# A minibinder interface on a putative Campylobacter restriction endonuclease

## The starting interface

The starting design was a helical minibinder of 77 residues, modelled against a putative restriction endonuclease from Campylobacter pinnipediorum, or possibly one domain of it.

Target sequence: MKSLITKLKSFFDTKEETKKDEIIEQVKKIREEKELNEFKEEENQKPKENRYQKGRKYELYIKNFFEKKEYKVYPKGYIEKRKDSGIDLIAYKNNEMALIQCKNWTNPPKQKELKVFVINCDLYINQNKDKIKDKTIRKLFITSNSKQDYGVKCFLEEYNKQNDIKIEYIIINMED

Starting design: SEEEAFSKMKTVFLKNLLTLVESDDKDEIAAVGQRAIDTRDKLIAEYDLSDATKAAMNEMVDINTRGMEEVLRQAAQ

Predicted complex (target, then binder):
Amino acid sequence: MKSLITKLKSFFDTKEETKKDEIIEQVKKIREEKELNEFKEEENQKPKENRYQKGRKYELYIKNFFEKKEYKVYPKGYIEKRKDSGIDLIAYKNNEMALIQCKNWTNPPKQKELKVFVINCDLYINQNKDKIKDKTIRKLFITSNSKQDYGVKCFLEEYNKQNDIKIEYIIINMED
Amino acid sequence: SEEEAFSKMKTVFLKNLLTLVESDDKDEIAAVGQRAIDTRDKLIAEYDLSDATKAAMNEMVDINTRGMEEVLRQAAQ
């Protein structure tokens, strides 16, 4: 059984065998993927665009996307201005609370981004128990790239098998 | 309360994991283990904690410390 020993609660509250070694291996794999991705970006030699402005435009698009569905959307990344918050938007409707990260990248996101997203979601949940009381939490990773990396597919399948709060990987293309 | 202490330890544990996966700063990475140890020791001294909660905190420290050592070992190669 694997949830996160079973999730961070599970690493913390349960006697699930062997999950400690699994976490350490995931940290190692995330670092290895980071180095590989940095190497591939240098090898591509593409001009760097203003990522802040491109990402900001996409976040506003996704905010409007959810507002059209009658969600109230808090633009956490913009308001709080933490460069590396890991959560761009929080969307509310009825008792649902969606923690959202948006990626508008030329290349498909990699496993590292999903793993970091999950850690940031779990941090938010742990630090804001009063705000999430009686809420149904959703974890939404939203990207404009229509291709899904194979490693991401595998990670999502394994994570969602082991965890009560799933990661939803959603492709939304920005329209002109 | 015991729940409050656990939540505080969990916050440090998760922030340490982010450091281990994202930081390029060897000094920041090298601080992970001691930060986890110090946080656990402070909470055990400050709160009246069950054996189960202490065991969970010890596992968090072990994970943070072993993860830190692995990251530093890779960086030294």
């Amino acid at each position: 059984m694997k949830s996160l020993i079973t999730k961070l609660k599970s690493f913390f509250d349960t006697k699930e065998e062997t999950k400690k070694d699994e976490i350490i291996e995931q940290v190692k794999k995330i670092r290895e993927e980071k180095e590989l991705n940095e190497f591939k970006e240098e090898e591509n030699q593409k001009p760097k665009e203003n990522r802040y402005q491109k990402g900001r435009k996409y976040e506003l698009y996704i905010k409007n996307f959810f507002e059209k569905k009658e969600y109230k959307v808090y633009p956490k990344g913009y308001i709080e201005k933490r460069k590396d918050s890991g959560i761009d938007l929080i969307a509310y409707k009825n008792n649902e609370m969606a923690l959202i990260q948006c990626k508008n990248w030329t290349n498909p996101p990699k496993q590292k981004e999903l793993k970091v997203f999950v850690i940031n979601c779990d941090l938010y949940i742990n630090q804001n128990k009063d705000k999430i009381k009686d809420k149904t939490i959703r974890k939404l990773f939203i990207t404009s790239n229509s291709k899904q990396d194979y490693g991401v597919k595998c990670f999502l399948e394994e994570y969602n098998k082991q965890n009560d709060i799933k990661i939803e990987y959603i492709i939304i293309n920005m329209e002109d | 309360s015991e729940e409050e202490a656990f939540s505080k330890m969990k916050t440090v544990f998760l922030k340490n994991l982010l450091t281990l996966v994202e930081s390029d700063d060897k000094d920041e990475i090298a601080a992970v283990g001691q930060r986890a140890i110090d946080t656990r020791d402070k909470l055990i001294a400050e709160y009246d904690l069950s054996d189960a909660t202490k065991a969970a905190m010890n596992e968090m420290v072990d994970i943070n410390t072993r993860g830190m050592e692995e990251v530093l070992r890779q960086a030294a190669q």

Helix 1 of the binder lay across two target regions. Its S7 and T11 hydrogen-bonded to target N126, and its L14, K15 and L18 packed around target I119 and L123, while its F6, F13 and V21 met the target's N-terminal region. Helix 3 also faced that region, with binder D62, R66 and E70 forming salt bridges to target K20, D21 and K28. All structures and binding effects described here came from calculation rather than experiment.

## Helix 1 and the helix 3 flank

The first step combined K10Y, F13Y and V21I, and predicted binding was improved. Binder Y10 kept the lysine's contact with target N126 and exchanged F12 for L8, while binder Y13 retained L8 alone. Binder I21 stayed against target I30, left V27 and gained a backbone hydrogen bond to R31. The larger side chains at 10 and 21 may have filled the interface better, but no mutation could be credited individually. All three were carried into the running best.

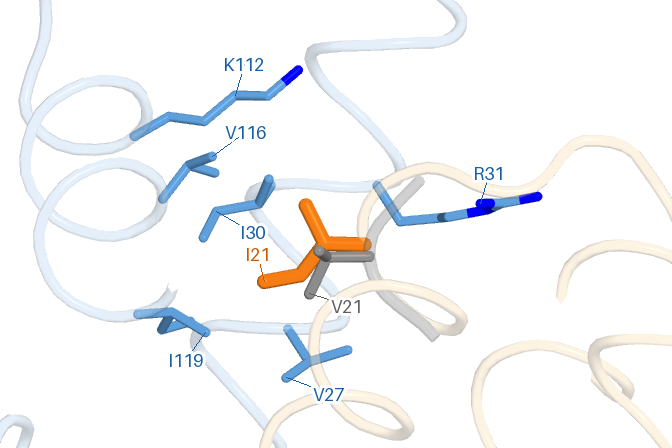
V21I among target V27, I30, R31, K112, V116 and I119, with the old side chain gray, the new one orange and target residues blue. These views use one predicted model apiece and draw its polar contacts as dashes; the text counts only contacts that most of the models share.

F6H with A52E left predicted binding essentially unchanged, and neither was kept. In the running best, binder F6 rested on target L4 and I5; the smaller, more polar histidine reached only L4. Binder position 52, previously without a steady contact, just grazed target S3 as a glutamate. The phenylalanine's extra packing therefore seemed dispensable.

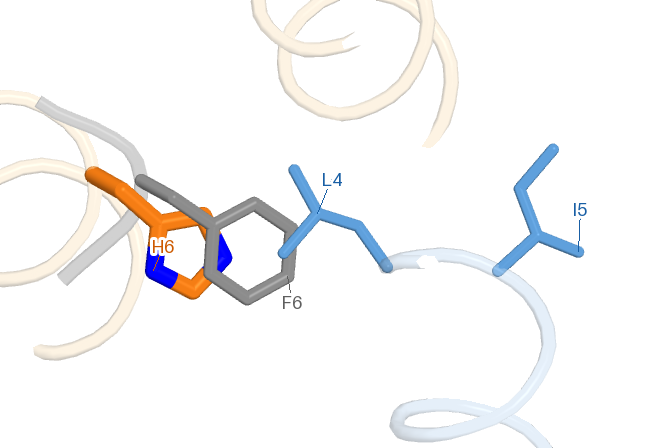
F6H beside target L4 and I5.

Pairing L18M with E59L brought a large predicted loss. Binder M18 kept the leucine's contact with target I119 and added V116, while L59 in helix 3 added target F11 and F12 to its contact with K20. These wider contacts did not explain the result. Flexible methionine may have fitted less snugly than branched leucine, or removing a negative charge near target K20 may have been costly.

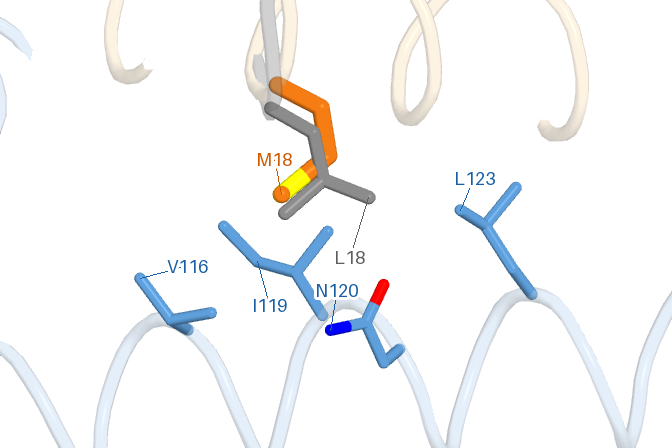
L18M with target V116, I119, N120 and L123.

The calculation disfavored E2S with K15P. Binder position 2 had no steady contact in either form, and P15 still met target L123 as the lysine had. Proline lacks the amide hydrogen that a helix needs, so it plausibly distorted helix 1. Consistent with this, binder T11 lost its packing against target Q127.

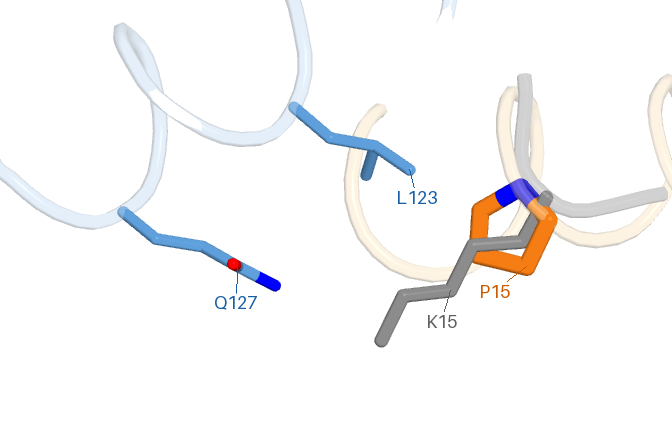
K15P near target L123 and Q127.

## The ends of helix 1

F6S and R73W together were predicted to impair binding. Binder S6 kept target L4 and lost I5, much as histidine had without penalty. In helix 3, W73 removed a positive charge close to target K28 but found no steady partner. Serine's weaker helix preference or an exposed tryptophan could have been responsible; the contacts did not decide between them.

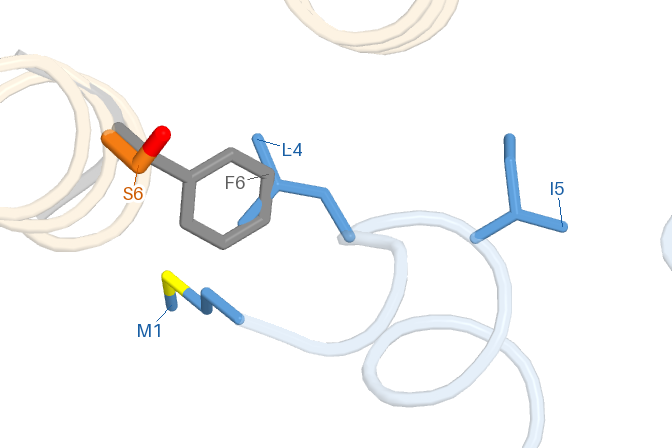
F6S with target M1, L4 and I5.

The next step joined F6H to E22Q and gave a predicted gain. Binder H6 had no steady contact in place of the phenylalanine's packing on target L4 and I5. At the far end of helix 1, Q22 gave up the glutamate's backbone hydrogen bond to target K34 and lay against V116. A neutral amide may suit that nonpolar neighbor better than a carboxylate. Since F6H had earlier been part of a neutral pair, E22Q was the likelier contributor, though it was never tested alone. Both mutations entered the running best.

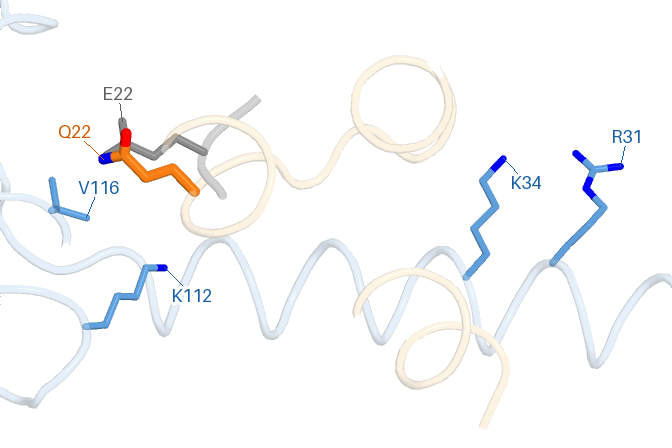
E22Q with target R31, K34, K112 and V116.

## The face against target I119, L123 and N126

Predicted binding was reduced by K15R, T19I and A52E. Binder R15 packed against target L123, as lysine had. Position 19 went from no steady contact to brushing target R31, and position 52 remained clear of the target. The contacts offered little explanation, although arginine's broad, charged tip may sit less comfortably beside a leucine.

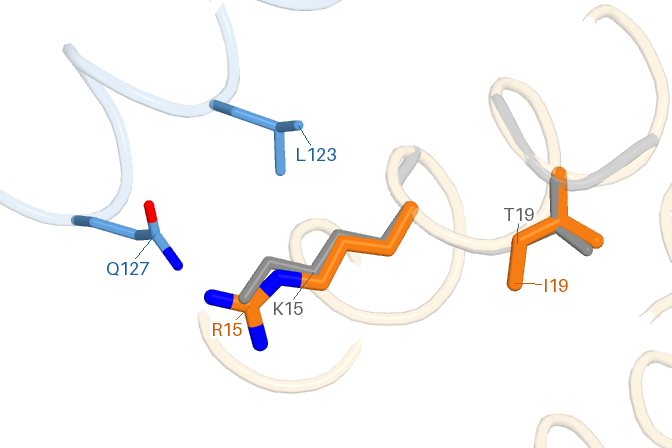
K15R and T19I near target L123 and Q127, with the old binder superimposed on the new pose.

With Y10N and L17M, predicted binding fell sharply. Binder N10 lost the tyrosine's contact with target N126 and touched L4 instead. Binder M17 met target F12, whereas the leucine had lightly touched I119. Both positions thus traded the helical surface around target I119 and N126 for the N-terminal region, suggesting a less favorable seating of helix 1.

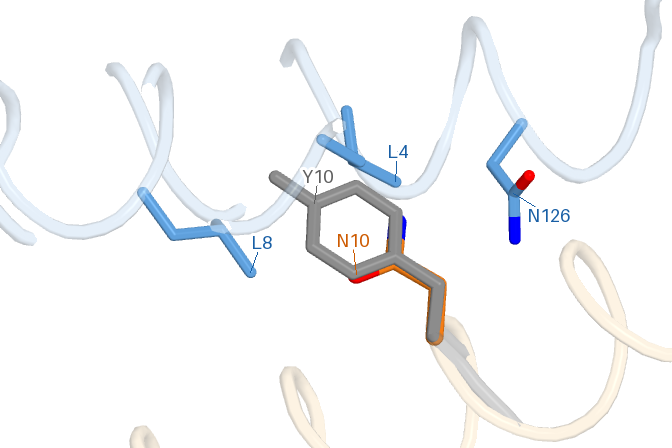
Y10N with target L4, L8 and N126, the old binder overlaid on the new pose.

E3T, L14M and L18I produced a large predicted loss, and the variant could not be placed reliably on the target. Binder E3 had only skimmed target K129, but L14 had packed against target I119, D122 and L123, and L18 against V116 and I119. Both leucine replacements were hydrophobic and similar in size, so this patch probably depended on side-chain shape as well.

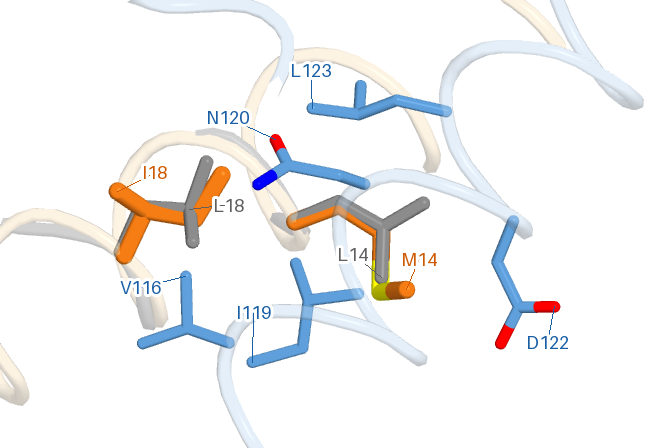
L14M and L18I modelled on the earlier design's pose, with target V116, I119, N120, D122 and L123.

The combination of T11S and T19I made no appreciable difference to predicted binding and was not retained. Binder S11 preserved the threonine's hydrogen bond to target N126, suggesting that the hydroxyl mattered more than the methyl group. Binder I19 again only brushed target R31. Its tolerance here made it a less likely cause of the earlier loss with K15R and A52E.

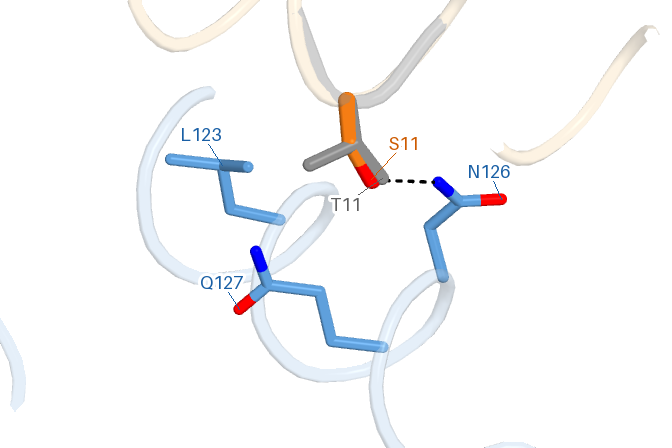
T11S with target L123, N126 and Q127, the old binder superimposed on the new pose.

Y10H, L14S and L18N were strongly disfavored by the calculation, which yielded no dependable binding arrangement. Binder Y10 had rested on target N126, and the two leucines had covered target V116, I119 and L123. Small polar side chains would shield this nonpolar surface poorly, a likely reason for the loss, although the histidine's share was unknown.

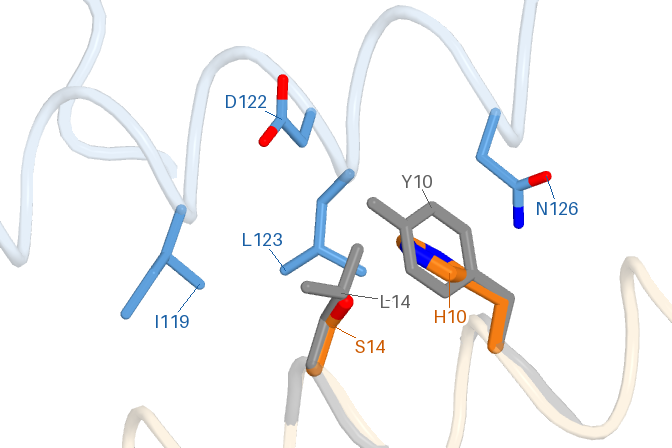
L14S and Y10H placed on the earlier design's pose, with target I119, D122, L123 and N126.

A steep predicted loss followed K15E, L17M and L18D, again without a well-defined complex. Binder K15 had contacted target L123, L17 had grazed I119, and L18 had packed on V116 and I119. Burying an aspartate against those last two residues would be costly, and the added negative charges might also have been repelled by target D122.

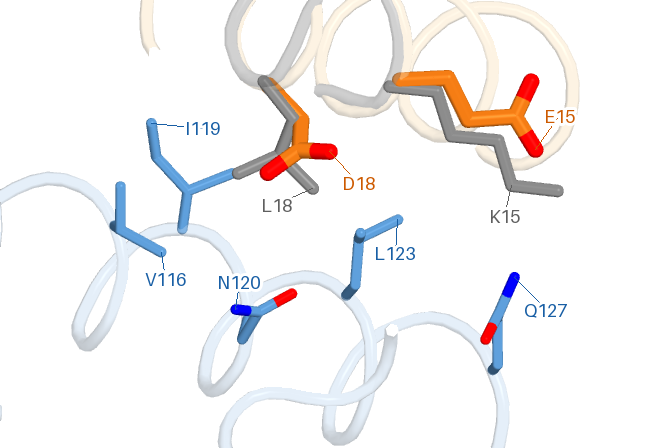
L18D and K15E on the earlier design's pose, with target V116, I119, N120, L123 and Q127.

## Helix 3 and the middle of helix 1

When K15R was paired with Q74M, predicted binding was reduced. Binder R15 maintained the contact with target L123. In helix 3, M74 packed against target K28, R31 and E32, where glutamine had made no steady contact, but these charged residues may have offered methionine little hydrophobic benefit. K15R had now appeared in two disfavored variants, which cast suspicion on it without isolating its effect.

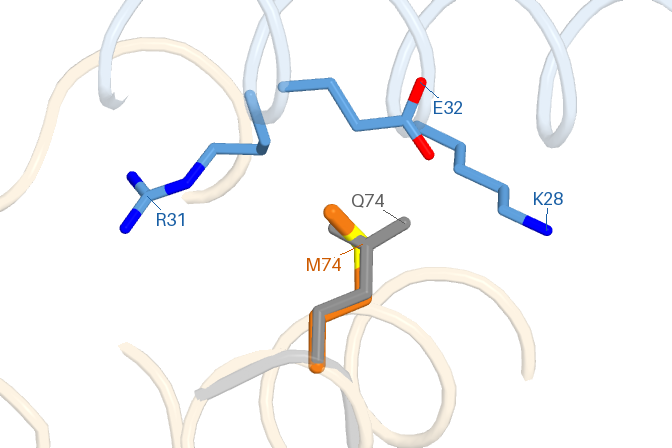
Q74M with target K28, R31 and E32, the old binder overlaid on the new pose.

L14F with L18V was predicted to impair binding severely, and its position on the target was left uncertain. The binder's leucines had covered the patch from target V116 to L123. Phenylalanine may have crowded target I119, D122 and L123, while the shorter valine may have fallen short of V116 and I119. Once more, hydrophobicity alone appeared insufficient.

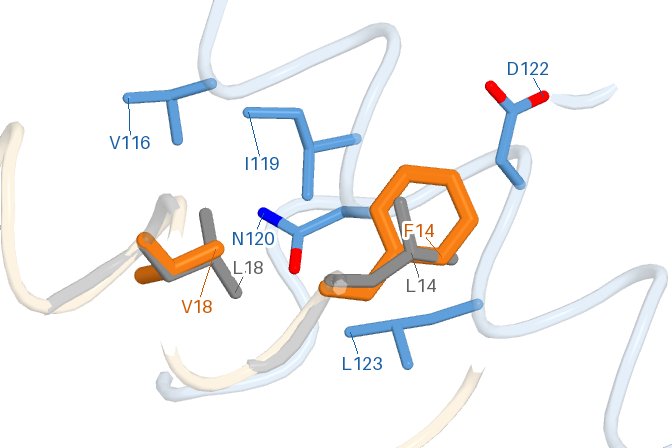
L14F and L18V laid onto the earlier design's pose, with target V116, I119, N120, D122 and L123.

For T11N with L17Y, the outcome was a predicted loss. Binder N11 hydrogen-bonded to and packed against target Q127, abandoning the threonine's bond to N126. Binder Y17 reached target I23, V27, K115 and I119, where leucine had merely grazed I119. The added packing may not have repaid the lost N126 bond, or the ring may itself have been too bulky.

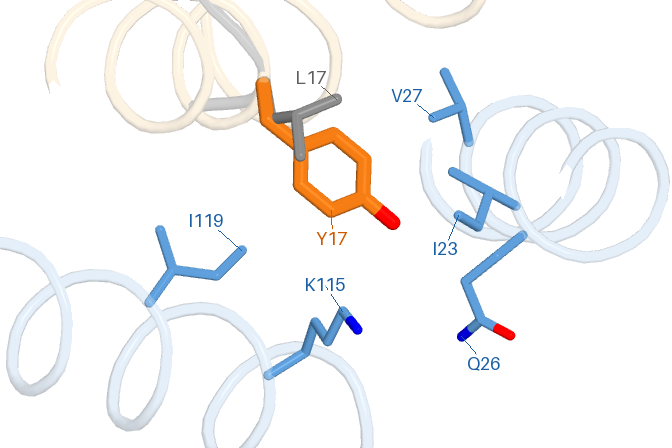
L17Y with target I23, Q26, V27, K115 and I119, the old binder superimposed on the new pose.

## The resulting interface

The best design overall carried F6H, K10Y, F13Y, V21I and E22Q. Its predicted binding was greatly improved over the start, and its interface was modelled with confidence.

Final design: SEEEAHSKMYTVYLKNLLTLIQSDDKDEIAAVGQRAIDTRDKLIAEYDLSDATKAAMNEMVDINTRGMEEVLRQAAQ

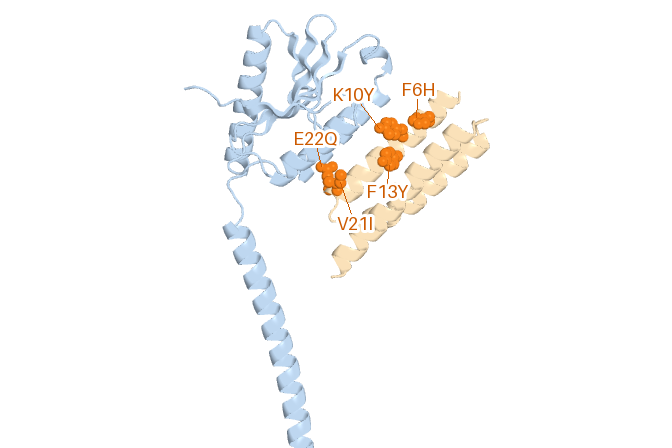
The final complex, with the target pale blue, the binder pale orange and side chains that differ from the start as orange spheres.

In this model, helix 1 carried the interface along the target's helical surface between K112 and K129. The predictions favored leucine at binder positions 14 and 18, covering target V116, I119, D122 and L123. Every variant that changed either was strongly disfavored, though always alongside other mutations. Around target N126, they favored small hydroxyl side chains at binder positions 7 and 11, with threonine or serine serving at 11, and a tyrosine at 10. Lysine at binder position 15 lay against target L123, while isoleucine at 21 and neutral glutamine at 22 met target K112 and V116.

The calculations argued against polar, charged or differently shaped replacements for the two central leucines, against proline or arginine at binder position 15, and, more tentatively, against methionine or tyrosine in place of binder L17. Extra hydrophobic contacts from helix 3 to the target's N-terminal region brought no predicted benefit in the combinations tried.